Swaps on a three-helix minibinder against a Streptomyces COQ10 START domain-containing protein

An arginine in a loop is the most distinctive residue of this site: a positive charge set among glycines, a phenylalanine and leucines. The target is the coenzyme Q-binding protein COQ10 START domain-containing protein from Streptomyces, and the binder is a 90-residue minibinder that meets it with its first and third helices. Every structure and every binding effect described here is computed, not observed in an experiment.

Target sequence: MRATLPDAGPDATLETLRDFASFPDHTSVVHEVQVVEDALGTFSSWNVEFRGGLLLWTQRDSIDWASRTVSFEQTEGDFEQFNGSWQVHPEGDATCIEFTAHFDFGMPSLSAVIDPLAQVALRDAIHAVLRGMFGDSLILHELSPVPAGL
Starting binder sequence: GEEEEEEAKQVRVEYARLIFAKLDEYYEAKANGADPEVLKALAIDIIVTYDNAYLEVRRLDLGASLSEEYFKEKRRFFRMLRRMVARLLR

This is the structural model for those sequences.
């Protein structure tokens, strides 16, 4: 999933994107995000609505300023696997944002039923967050949904 | 055994499709401003459908030798559905 933000610096853009605690301000499906930093690293705990129910998980978050990438990986929660990244890079005077993620609910017999619905929900939530953070100047690029079961 | 696992998995798939369709109906009606009694009736139908799925799968489980992977998937499935159902009458 990709977006372009005209006339924005990549470092400032990544600082905004990594403020996960603000995500509930931008979309109603993200109910709560709590961020904790300790000696073992940075973690965030998420409460997110999916088809009327709640998905709950904690993930390890890391940032690499050299590559302008924020990465996340579930350490505990409702997924069998959930990981991904936010990456930004300059394109002229603009900043390009790329979000990738992989999820697996751990129910392979149900993947044909559940995974397409979750892919749309994730795309829509990310679109809402990006629009909320950056407003009408943001250009959203239609790309393939995030693949499931990786 | 493997035959019993496949039967129970197919039952879960069929109930998942049914419940998700009923959830679509419920949330479409809610977005369109349906009467509270209509929403309640739709929610009760979903709750009953969830209960029937749980009982049917449990009945299939009692007569079979099933893998740890089967029970892990079953627990995840009903946990997800239960959370969806628990919020319908709020």
């Amino acid at each position: 999933m990709r977006a372009t933000l005209p006339d924005a610096g990549p470092d400032a853009t990544l600082e905004t994107l990594r403020d996960f605690a603000s995500f509930p301000d931008h979309t109603s499906v993200v109910h709560e995000v709590q961020v904790v930093e300790d000696a073992l690293g940075t973690f965030s705990s998420w409460n997110v609505e999916f088809r009327g129910g709640l998905l709950l998980w904690t993930q390890r978050d890391s940032i690499d300023w050299a590559s302008r990438t924020v990465s996340f990986e579930q350490t505990e929660g409702d997924f069998e696997q959930f990981n991904g990244s936010w990456q930004v890079h300059p394109e002229g005077d603009a900043t390009c944002i790329e979000f990738t993620a992989h999820f697996d609910f751990g129910m392979p017999s149900l993947s044909a039923v559940i995974d397409p619905l979750a892919q749309v929900a994730l795309r829509d939530a990310i679109h809402a967050v990006l629009r909320g953070m950056f407003g009408d100047s943001l250009i959203l690029h239609e790309l393939s949904p995030v693949p499931a079961g990786l | 055994g493997e035959e019993e696992e496949e039967e129970a998995k197919q039952v879960r798939v069929e109930y998942a499709r049914l419940i998700f369709a009923k959830l679509d109906e419920y949330y479409e009606a809610k977005a369109n401003g349906a009467d509270p009694e209509v929403l309640k009736a739709l929610a009760i139908d979903i709750i009953v459908t969830y209960d029937n799925a749980y009982l049917e799968v449990r009945r299939l489980d009692l007569g079979a030798s099933l893998s740890e992977e089967y029970f892990k998937e079953k627990r995840r499935f009903f946990r997800m559905l239960r959370r969806m159902v628990a919020r319908l009458l709020r």

The loop arginine is target Arg51. In the starting model, binder Asp24 forms a salt bridge with it, the backbone of binder Phe20 hydrogen-bonds to it, and binder Met84 packs against it. Around it lie two other kinds of surface. One is greasy: target Met107, Leu110, Val113, Ile114 and Leu117, met by Val13, Phe20 and Phe77 of the binder. The other is acidic: target Glu49, Asp78 and Glu80, met by binder Arg87, Arg79, Arg83, Lys72 and Arg76. Each round below tests one swap or a pair against the working design, which at first is the starting binder.

The first round tests R87Q, near the end of helix 3. Predicted affinity for the target, with the working design as reference, is maintained. Arg87 has a salt bridge with target Glu49, a hydrogen bond to the backbone of Gly52, and packing on Gly52 and Leu54; Gln87 keeps only the packing on Gly52. The lost contacts appear to contribute little in the model. The working design stays as it is.

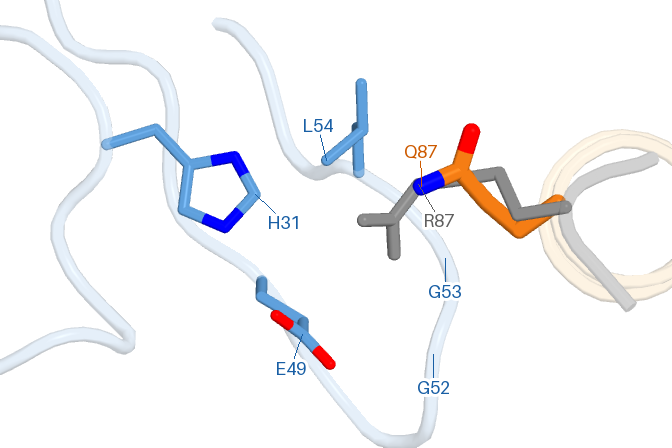
Close-up of R87Q, with the old side chain in gray, the new one in orange and target residues His31, Glu49, Gly52, Gly53 and Leu54 in blue. Each close-up shows one of several predicted models, with close polar atoms joined by dashes; the text goes by what most predictions agree on, which may be fewer bonds.

The next round evaluates binding for M80F, in the middle of helix 3, and the swap is predicted to hurt it badly. Met80 packs on target Phe105 and Met107. Phe80 touches these and also Phe50, Leu55 and Ile114, but Arg83 loses its hydrogen bond to the backbone of Leu54 and Met84 loses its packing on Arg51. A likely reading is that the bulkier aromatic ring disturbs its neighbors. Met80 is retained.

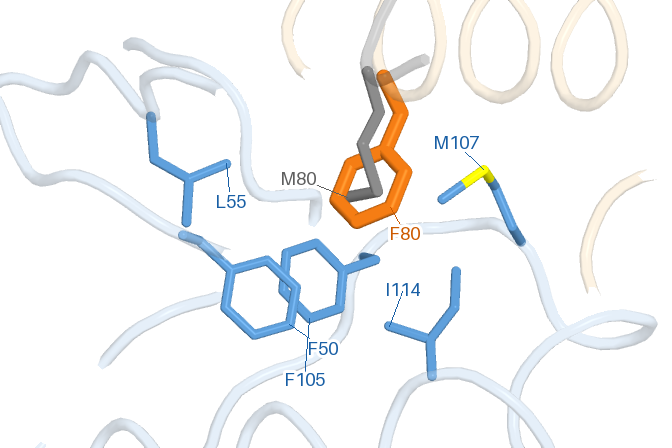
Close-up of M80F beside target residues Phe50, Leu55, Phe105, Met107 and Ile114.

M84D, one helical turn further on, against the target: strongly unfavorable, by prediction. Met84 packs on target Phe50, Arg51 and Gly53. With Asp84 the model no longer places the binder with confidence, so no new contacts can be read. The probable cause is the exchange of a greasy side chain for a charged one beside Phe50. The working design keeps Met84.

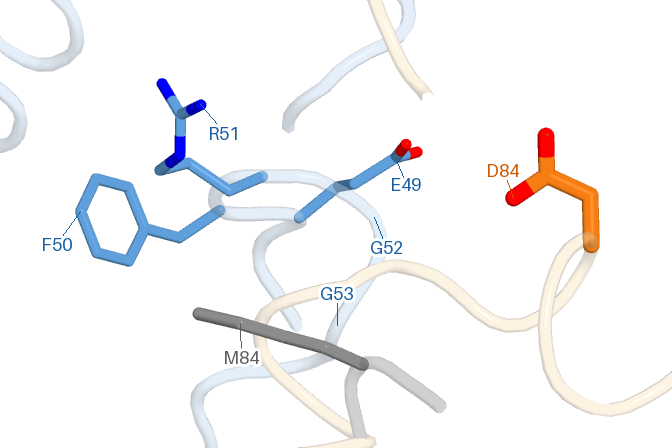
Close-up of M84D, with the variant laid onto the earlier design's pose, and target residues Glu49, Phe50, Arg51, Gly52 and Gly53.

The following round pairs R79I/M84F, both on helix 3. Summed up in a word, the pair is predicted to be worse, and by a wide margin. Arg79 gives up its salt bridge with target Asp78, and Ile79 finds no steady partner. Phe84 still packs on Phe50 and Gly53 but not on Arg51, while Phe20 loses its backbone hydrogen bond to Arg51 and its packing on Val113. The pair does not show which swap is responsible, and neither is carried forward.

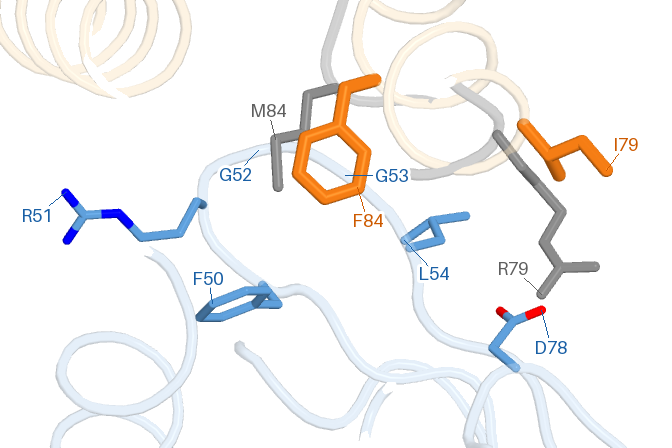
Close-up of R79I/M84F with target residues Phe50, Arg51, Gly52, Gly53, Leu54 and Asp78.

E73K sits early on helix 3, facing the target's 106–110 segment. Summary: a large predicted setback. Glu73 packs on target Met107 and hydrogen-bonds to Ser109, both to the residue itself and to its backbone. With Lys73 the binder has no reliable modelled position. Reversing the charge probably removes a good match for Ser109. Glu73 stays.

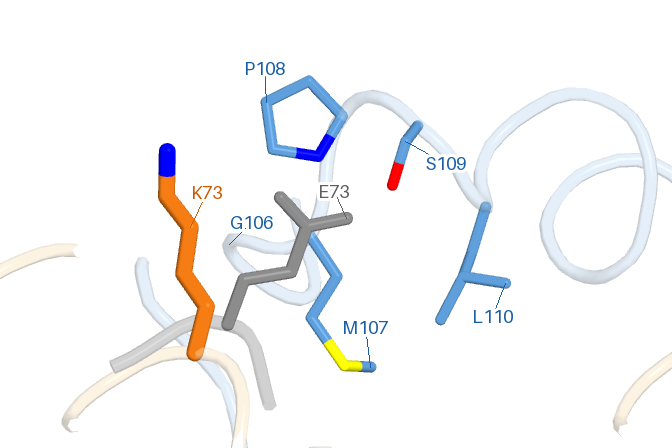
Close-up of E73K with target residues Gly106, Met107, Pro108, Ser109 and Leu110.

The next round joins A16S/R83Y, one swap on helix 1 and one on helix 3. Predicted affinity, relative to the working design, decreases. Ser16 makes the same marginal contact with target Leu110 and Val113 as Ala16 does. Arg83 has a hydrogen bond to the backbone of Leu54 and a salt bridge with Asp78; Tyr83 has neither and packs on Gly53 instead. Arg76 also loses its hydrogen bond to the backbone of Phe105. The larger contact changes are at 83, but the pair does not isolate the cause. Both swaps are dropped.

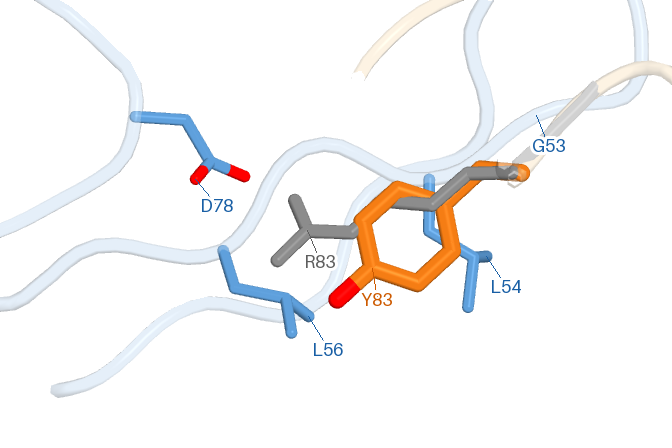
Close-up of R83Y with target residues Gly53, Leu54, Leu56 and Asp78.

E73G/R83E is evaluated next, again on helix 3, and is predicted to hurt binding severely. Gly73 has no side chain to reach Ser109 and only grazes target Gly106 and Met107. Glu83 makes slight contact with Gly52, Gly53 and Leu54, and its negative charge is a poor match for nearby Asp78. Either loss could matter, and the pair cannot divide the blame. The working design is unchanged.

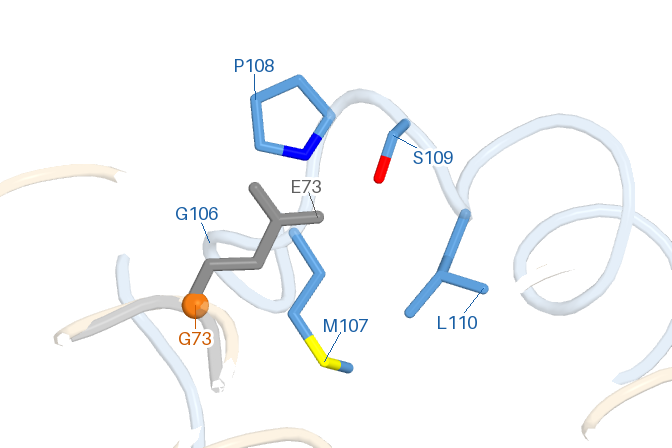
Close-up of E73G with target residues Gly106, Met107, Pro108, Ser109 and Leu110.

F77L, in the middle of helix 3, against the target: no predicted effect. Phe77 packs on target Met107 and Leu110, and so does Leu77. The greasy character is kept, which probably explains why the smaller side chain is tolerated. With nothing gained, Phe77 remains.

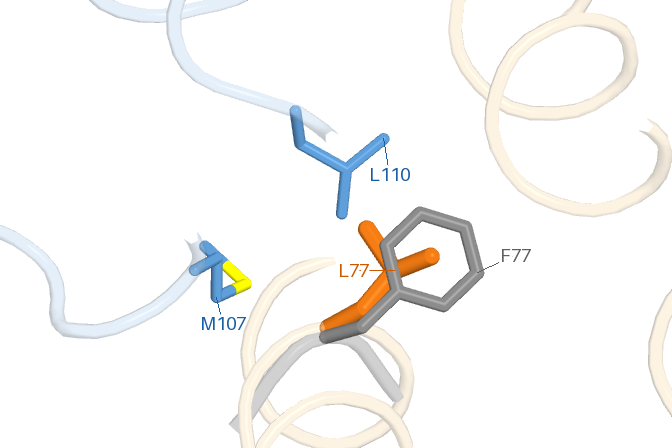
Close-up of F77L with target residues Met107 and Leu110.

R87P returns to the end of helix 3. In a word, the prediction is neutral. The salt bridge with target Glu49, the hydrogen bond to the Gly52 backbone and the packing on Leu54 all go, leaving Pro87 with a light touch on Gly52. Proline often disrupts helices, but here it lies close to the chain's end, where that may cost little. Arg87 stays in the working design.

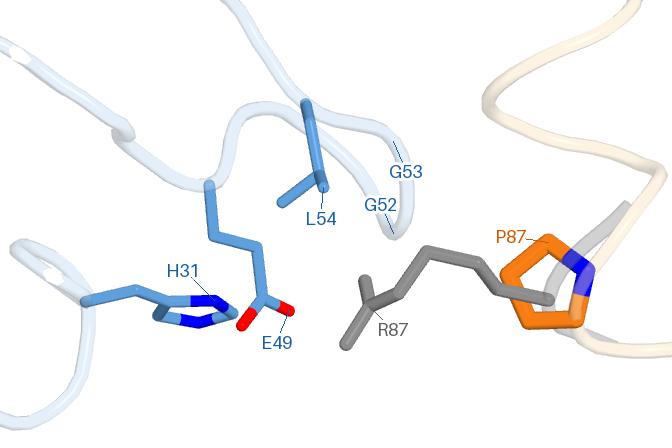
Close-up of R87P with target residues His31, Glu49, Gly52, Gly53 and Leu54.

R83S shortens a side chain on helix 3. Summary: a plain predicted improvement. Arg83 bonds to the backbone of target Leu54 and pairs with Asp78; Ser83 keeps the first contact and gives up the second. Elsewhere, Met80 gains packing on Phe50 and Arg87 loses packing on Gly52. A small polar side chain seems to suit this spot, though the contacts alone do not explain why losing a salt bridge should help. R83S is carried forward into the working design.

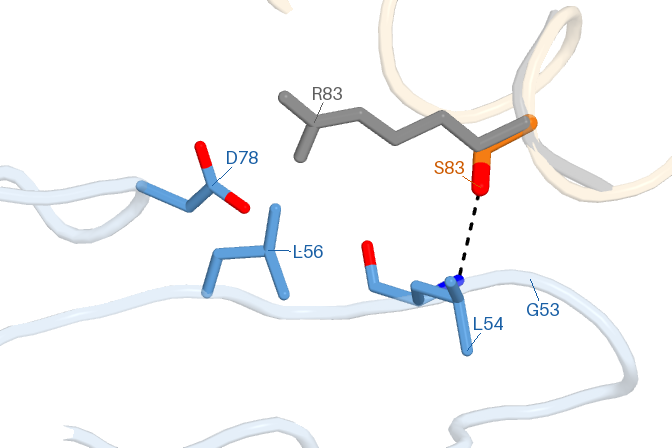
Close-up of R83S with target residues Gly53, Leu54, Leu56 and Asp78.

A16N enlarges a small residue in the middle of helix 1. Relative to the new working design, predicted affinity decreases sharply. Ala16 makes only marginal contact with target Leu110 and Val113, whereas Asn16 packs on both and on Ile114. Meanwhile Met80 loses its packing on Phe50. Placing a larger, polar side chain against greasy residues is the likely problem. Ala16 is kept.

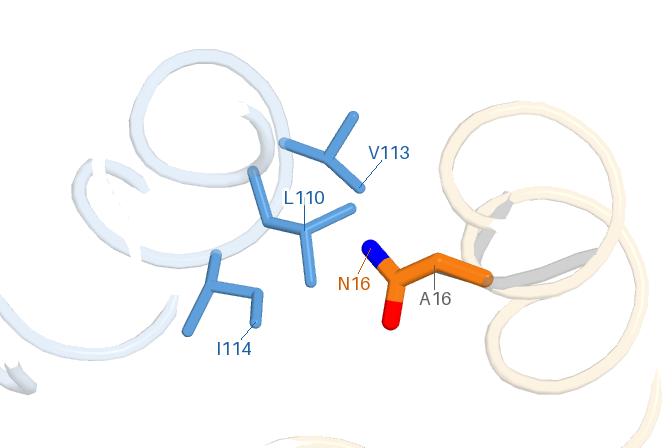
Close-up of A16N with target residues Leu110, Val113 and Ile114.

R17L/E73V is evaluated next, one swap on each contacting helix, and is predicted to hurt binding. Leu17 packs on target Val113 just as Arg17 does. Val73 keeps packing on Met107 but loses Glu73's contact with Pro108 and both hydrogen bonds to Ser109. Val13 gains packing on Ser109, while Arg76 loses a hydrogen bond to the backbone of Asp78 and Met80 its packing on Phe50. The lost polar contacts at 73 are a plausible cause, but the pair leaves this unproven. Neither swap is adopted.

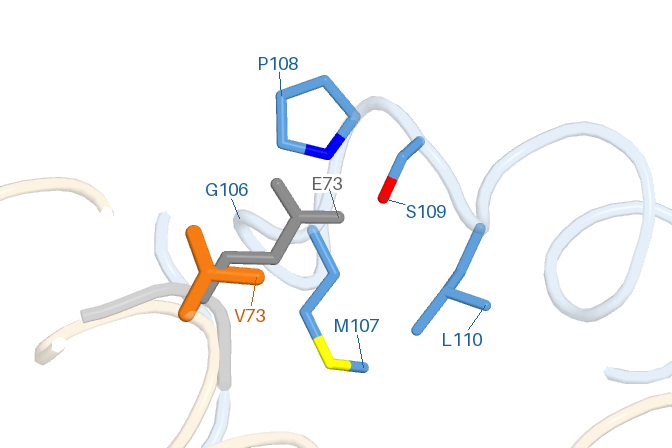
Close-up of E73V with target residues Gly106, Met107, Pro108, Ser109 and Leu110.

R87K against the target: unfavorable, by prediction. In the current working design, Arg87 hydrogen-bonds to the backbone of target Gly52 and packs on Gly53 and Leu54; Lys87 only packs on Gly52. Lost contacts are not a sufficient explanation, since glutamine and proline lose them too without predicted cost in the earlier background. Arg87 stays.

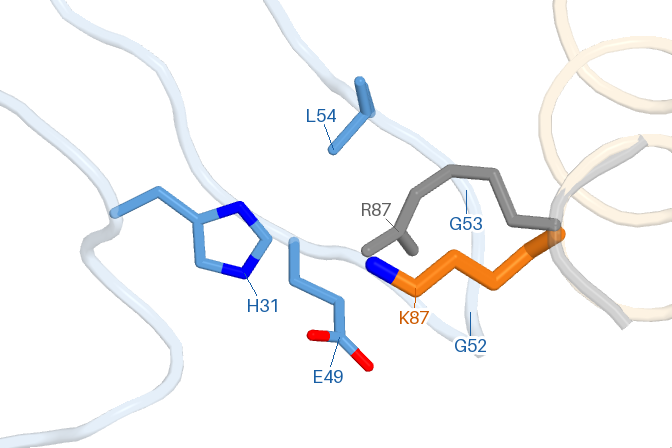
Close-up of R87K with target residues His31, Glu49, Gly52, Gly53 and Leu54.

A16W puts the largest natural side chain in the middle of helix 1. In a word, it is predicted to be much worse. Trp16 packs on target Leu110, Val113 and Ile114, but Phe20 loses its backbone hydrogen bond to Arg51 and its packing on Val113 and Ile114. The added bulk probably displaces Phe20's better contacts. Ala16 is retained.

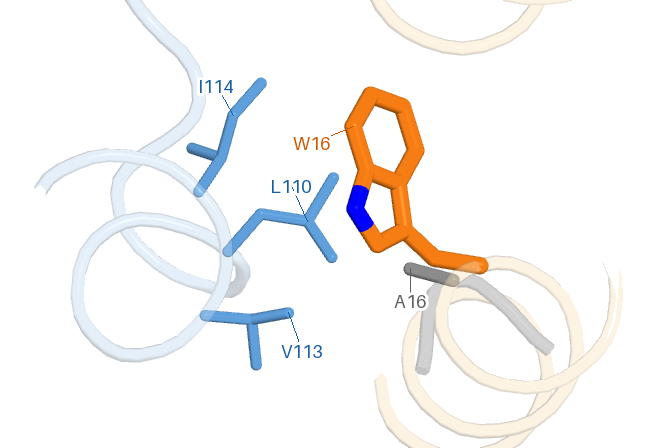
Close-up of A16W with target residues Leu110, Val113 and Ile114.

M84D is tried again, now alongside Ser83. Summary: a large predicted setback. Met84 packs on target Phe50, Arg51 and Gly53 as before, and Asp84 again leaves the binder without a dependable placement. The change of background does not rescue a charged side chain here, consistent with a need for greasy contact. The working design holds.

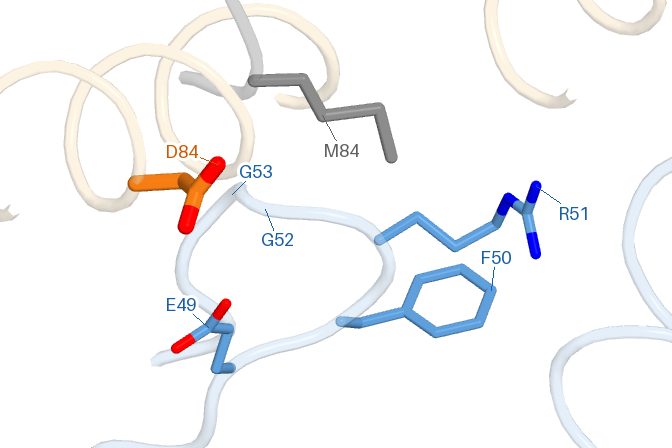
Close-up of M84D in the Ser83 background, with the variant laid onto the earlier design's pose, and target residues Glu49, Phe50, Arg51, Gly52 and Gly53.

R12M/R79K joins a swap on helix 1 to one on helix 3. Relative to the working design, predicted affinity increases plainly. Met12 still grazes target Leu110 but no longer Ser109, and Lys79 keeps the salt bridge with Asp78. These small contact changes do not explain the gain, and the pair does not show which swap provides it. Both enter the working design.

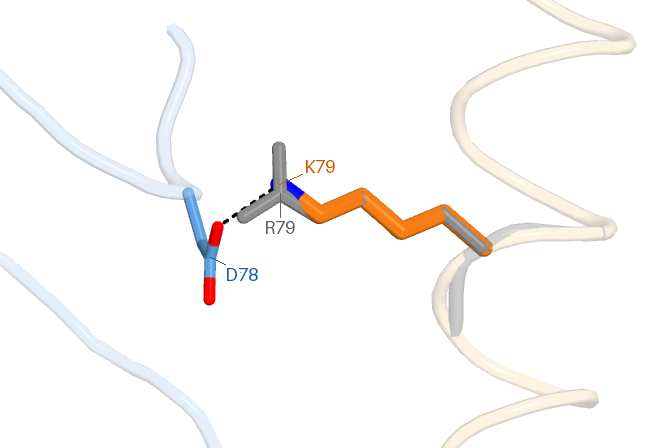
Close-up of R79K with target residue Asp78.

M84F is evaluated alone, and is predicted to hurt binding badly. Phe84 packs on target Phe50, Arg51 and Gly53, the same three residues as Met84. The contact list therefore does not explain the loss; a rigid aromatic ring may fit less well than flexible methionine. Met84 stays.

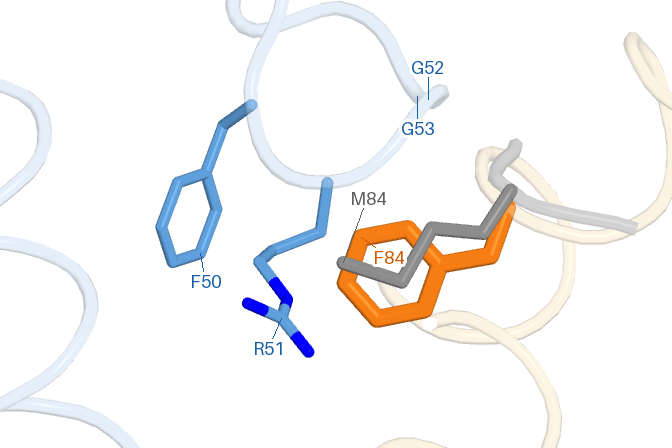
Close-up of M84F with target residues Phe50, Arg51, Gly52 and Gly53.

F77W enlarges the aromatic side chain on helix 3. Against the target it is unfavorable, by prediction. Trp77 packs on target Met107 and Leu110, exactly as Phe77 does, so the contacts do not separate them. Excess size is a possible reason, given that the smaller leucine is tolerated in the earlier background. Phe77 is kept.

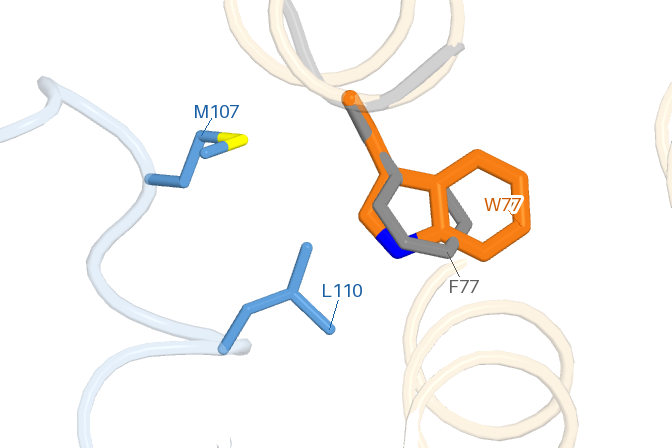
Close-up of F77W with target residues Met107 and Leu110.

The best design overall is therefore the starting binder with R12M, R79K and R83S, predicted to bind far better than the start.

Final binder sequence: GEEEEEEAKQVMVEYARLIFAKLDEYYEAKANGADPEVLKALAIDIIVTYDNAYLEVRRLDLGASLSEEYFKEKRRFFKMLRSMVARLLR

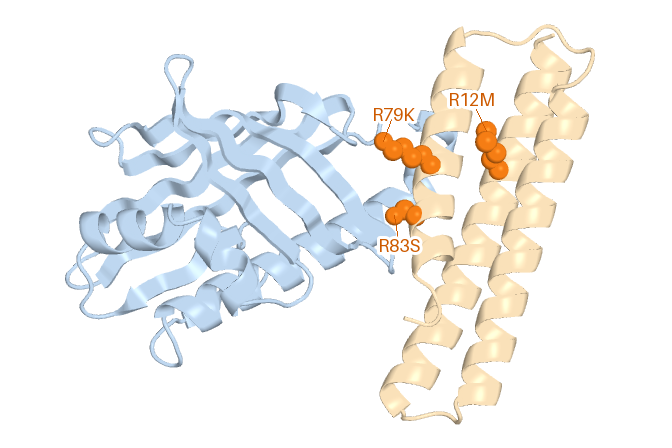
The whole final complex, with the target in pale blue, the binder in pale orange and the side chains that differ from the start shown as orange spheres.

For this target, the predictions favor a binder that meets the greasy patch around Met107, Leu110 and Val113 with side chains of measured size. Position 77 accepts phenylalanine or leucine but not tryptophan. Position 84 favors methionine over both aspartate and phenylalanine, and position 80 favors methionine over phenylalanine. Position 16 is best left as alanine: asparagine and tryptophan both add contacts there and are still predicted to be much worse, while serine is tested only within a losing pair.

Polar positions need more specific matches. Glutamate at 73 suits Ser109; lysine is clearly disfavored, and glycine and valine fare badly, though only in pairs. At 83, small serine, bonded to the Leu54 backbone, is preferred to arginine; tyrosine and glutamate appear only in losing pairs. A positive charge at 79 faces Asp78, and lysine serves in the improved pair, but its own contribution is unresolved, as is that of methionine at 12. Position 87 is more permissive, tolerating glutamine and proline, though lysine is predicted to be worse in the later background. Asp24 against Arg51, and Lys72 and Arg76 against Glu80, persist in the final model but are never varied, so their importance is only suggested by matching charge. The broader caution is that extra contacts do not by themselves predict a better binder: bulk that disturbs neighboring residues is best avoided, as is charge placed against the greasy surface.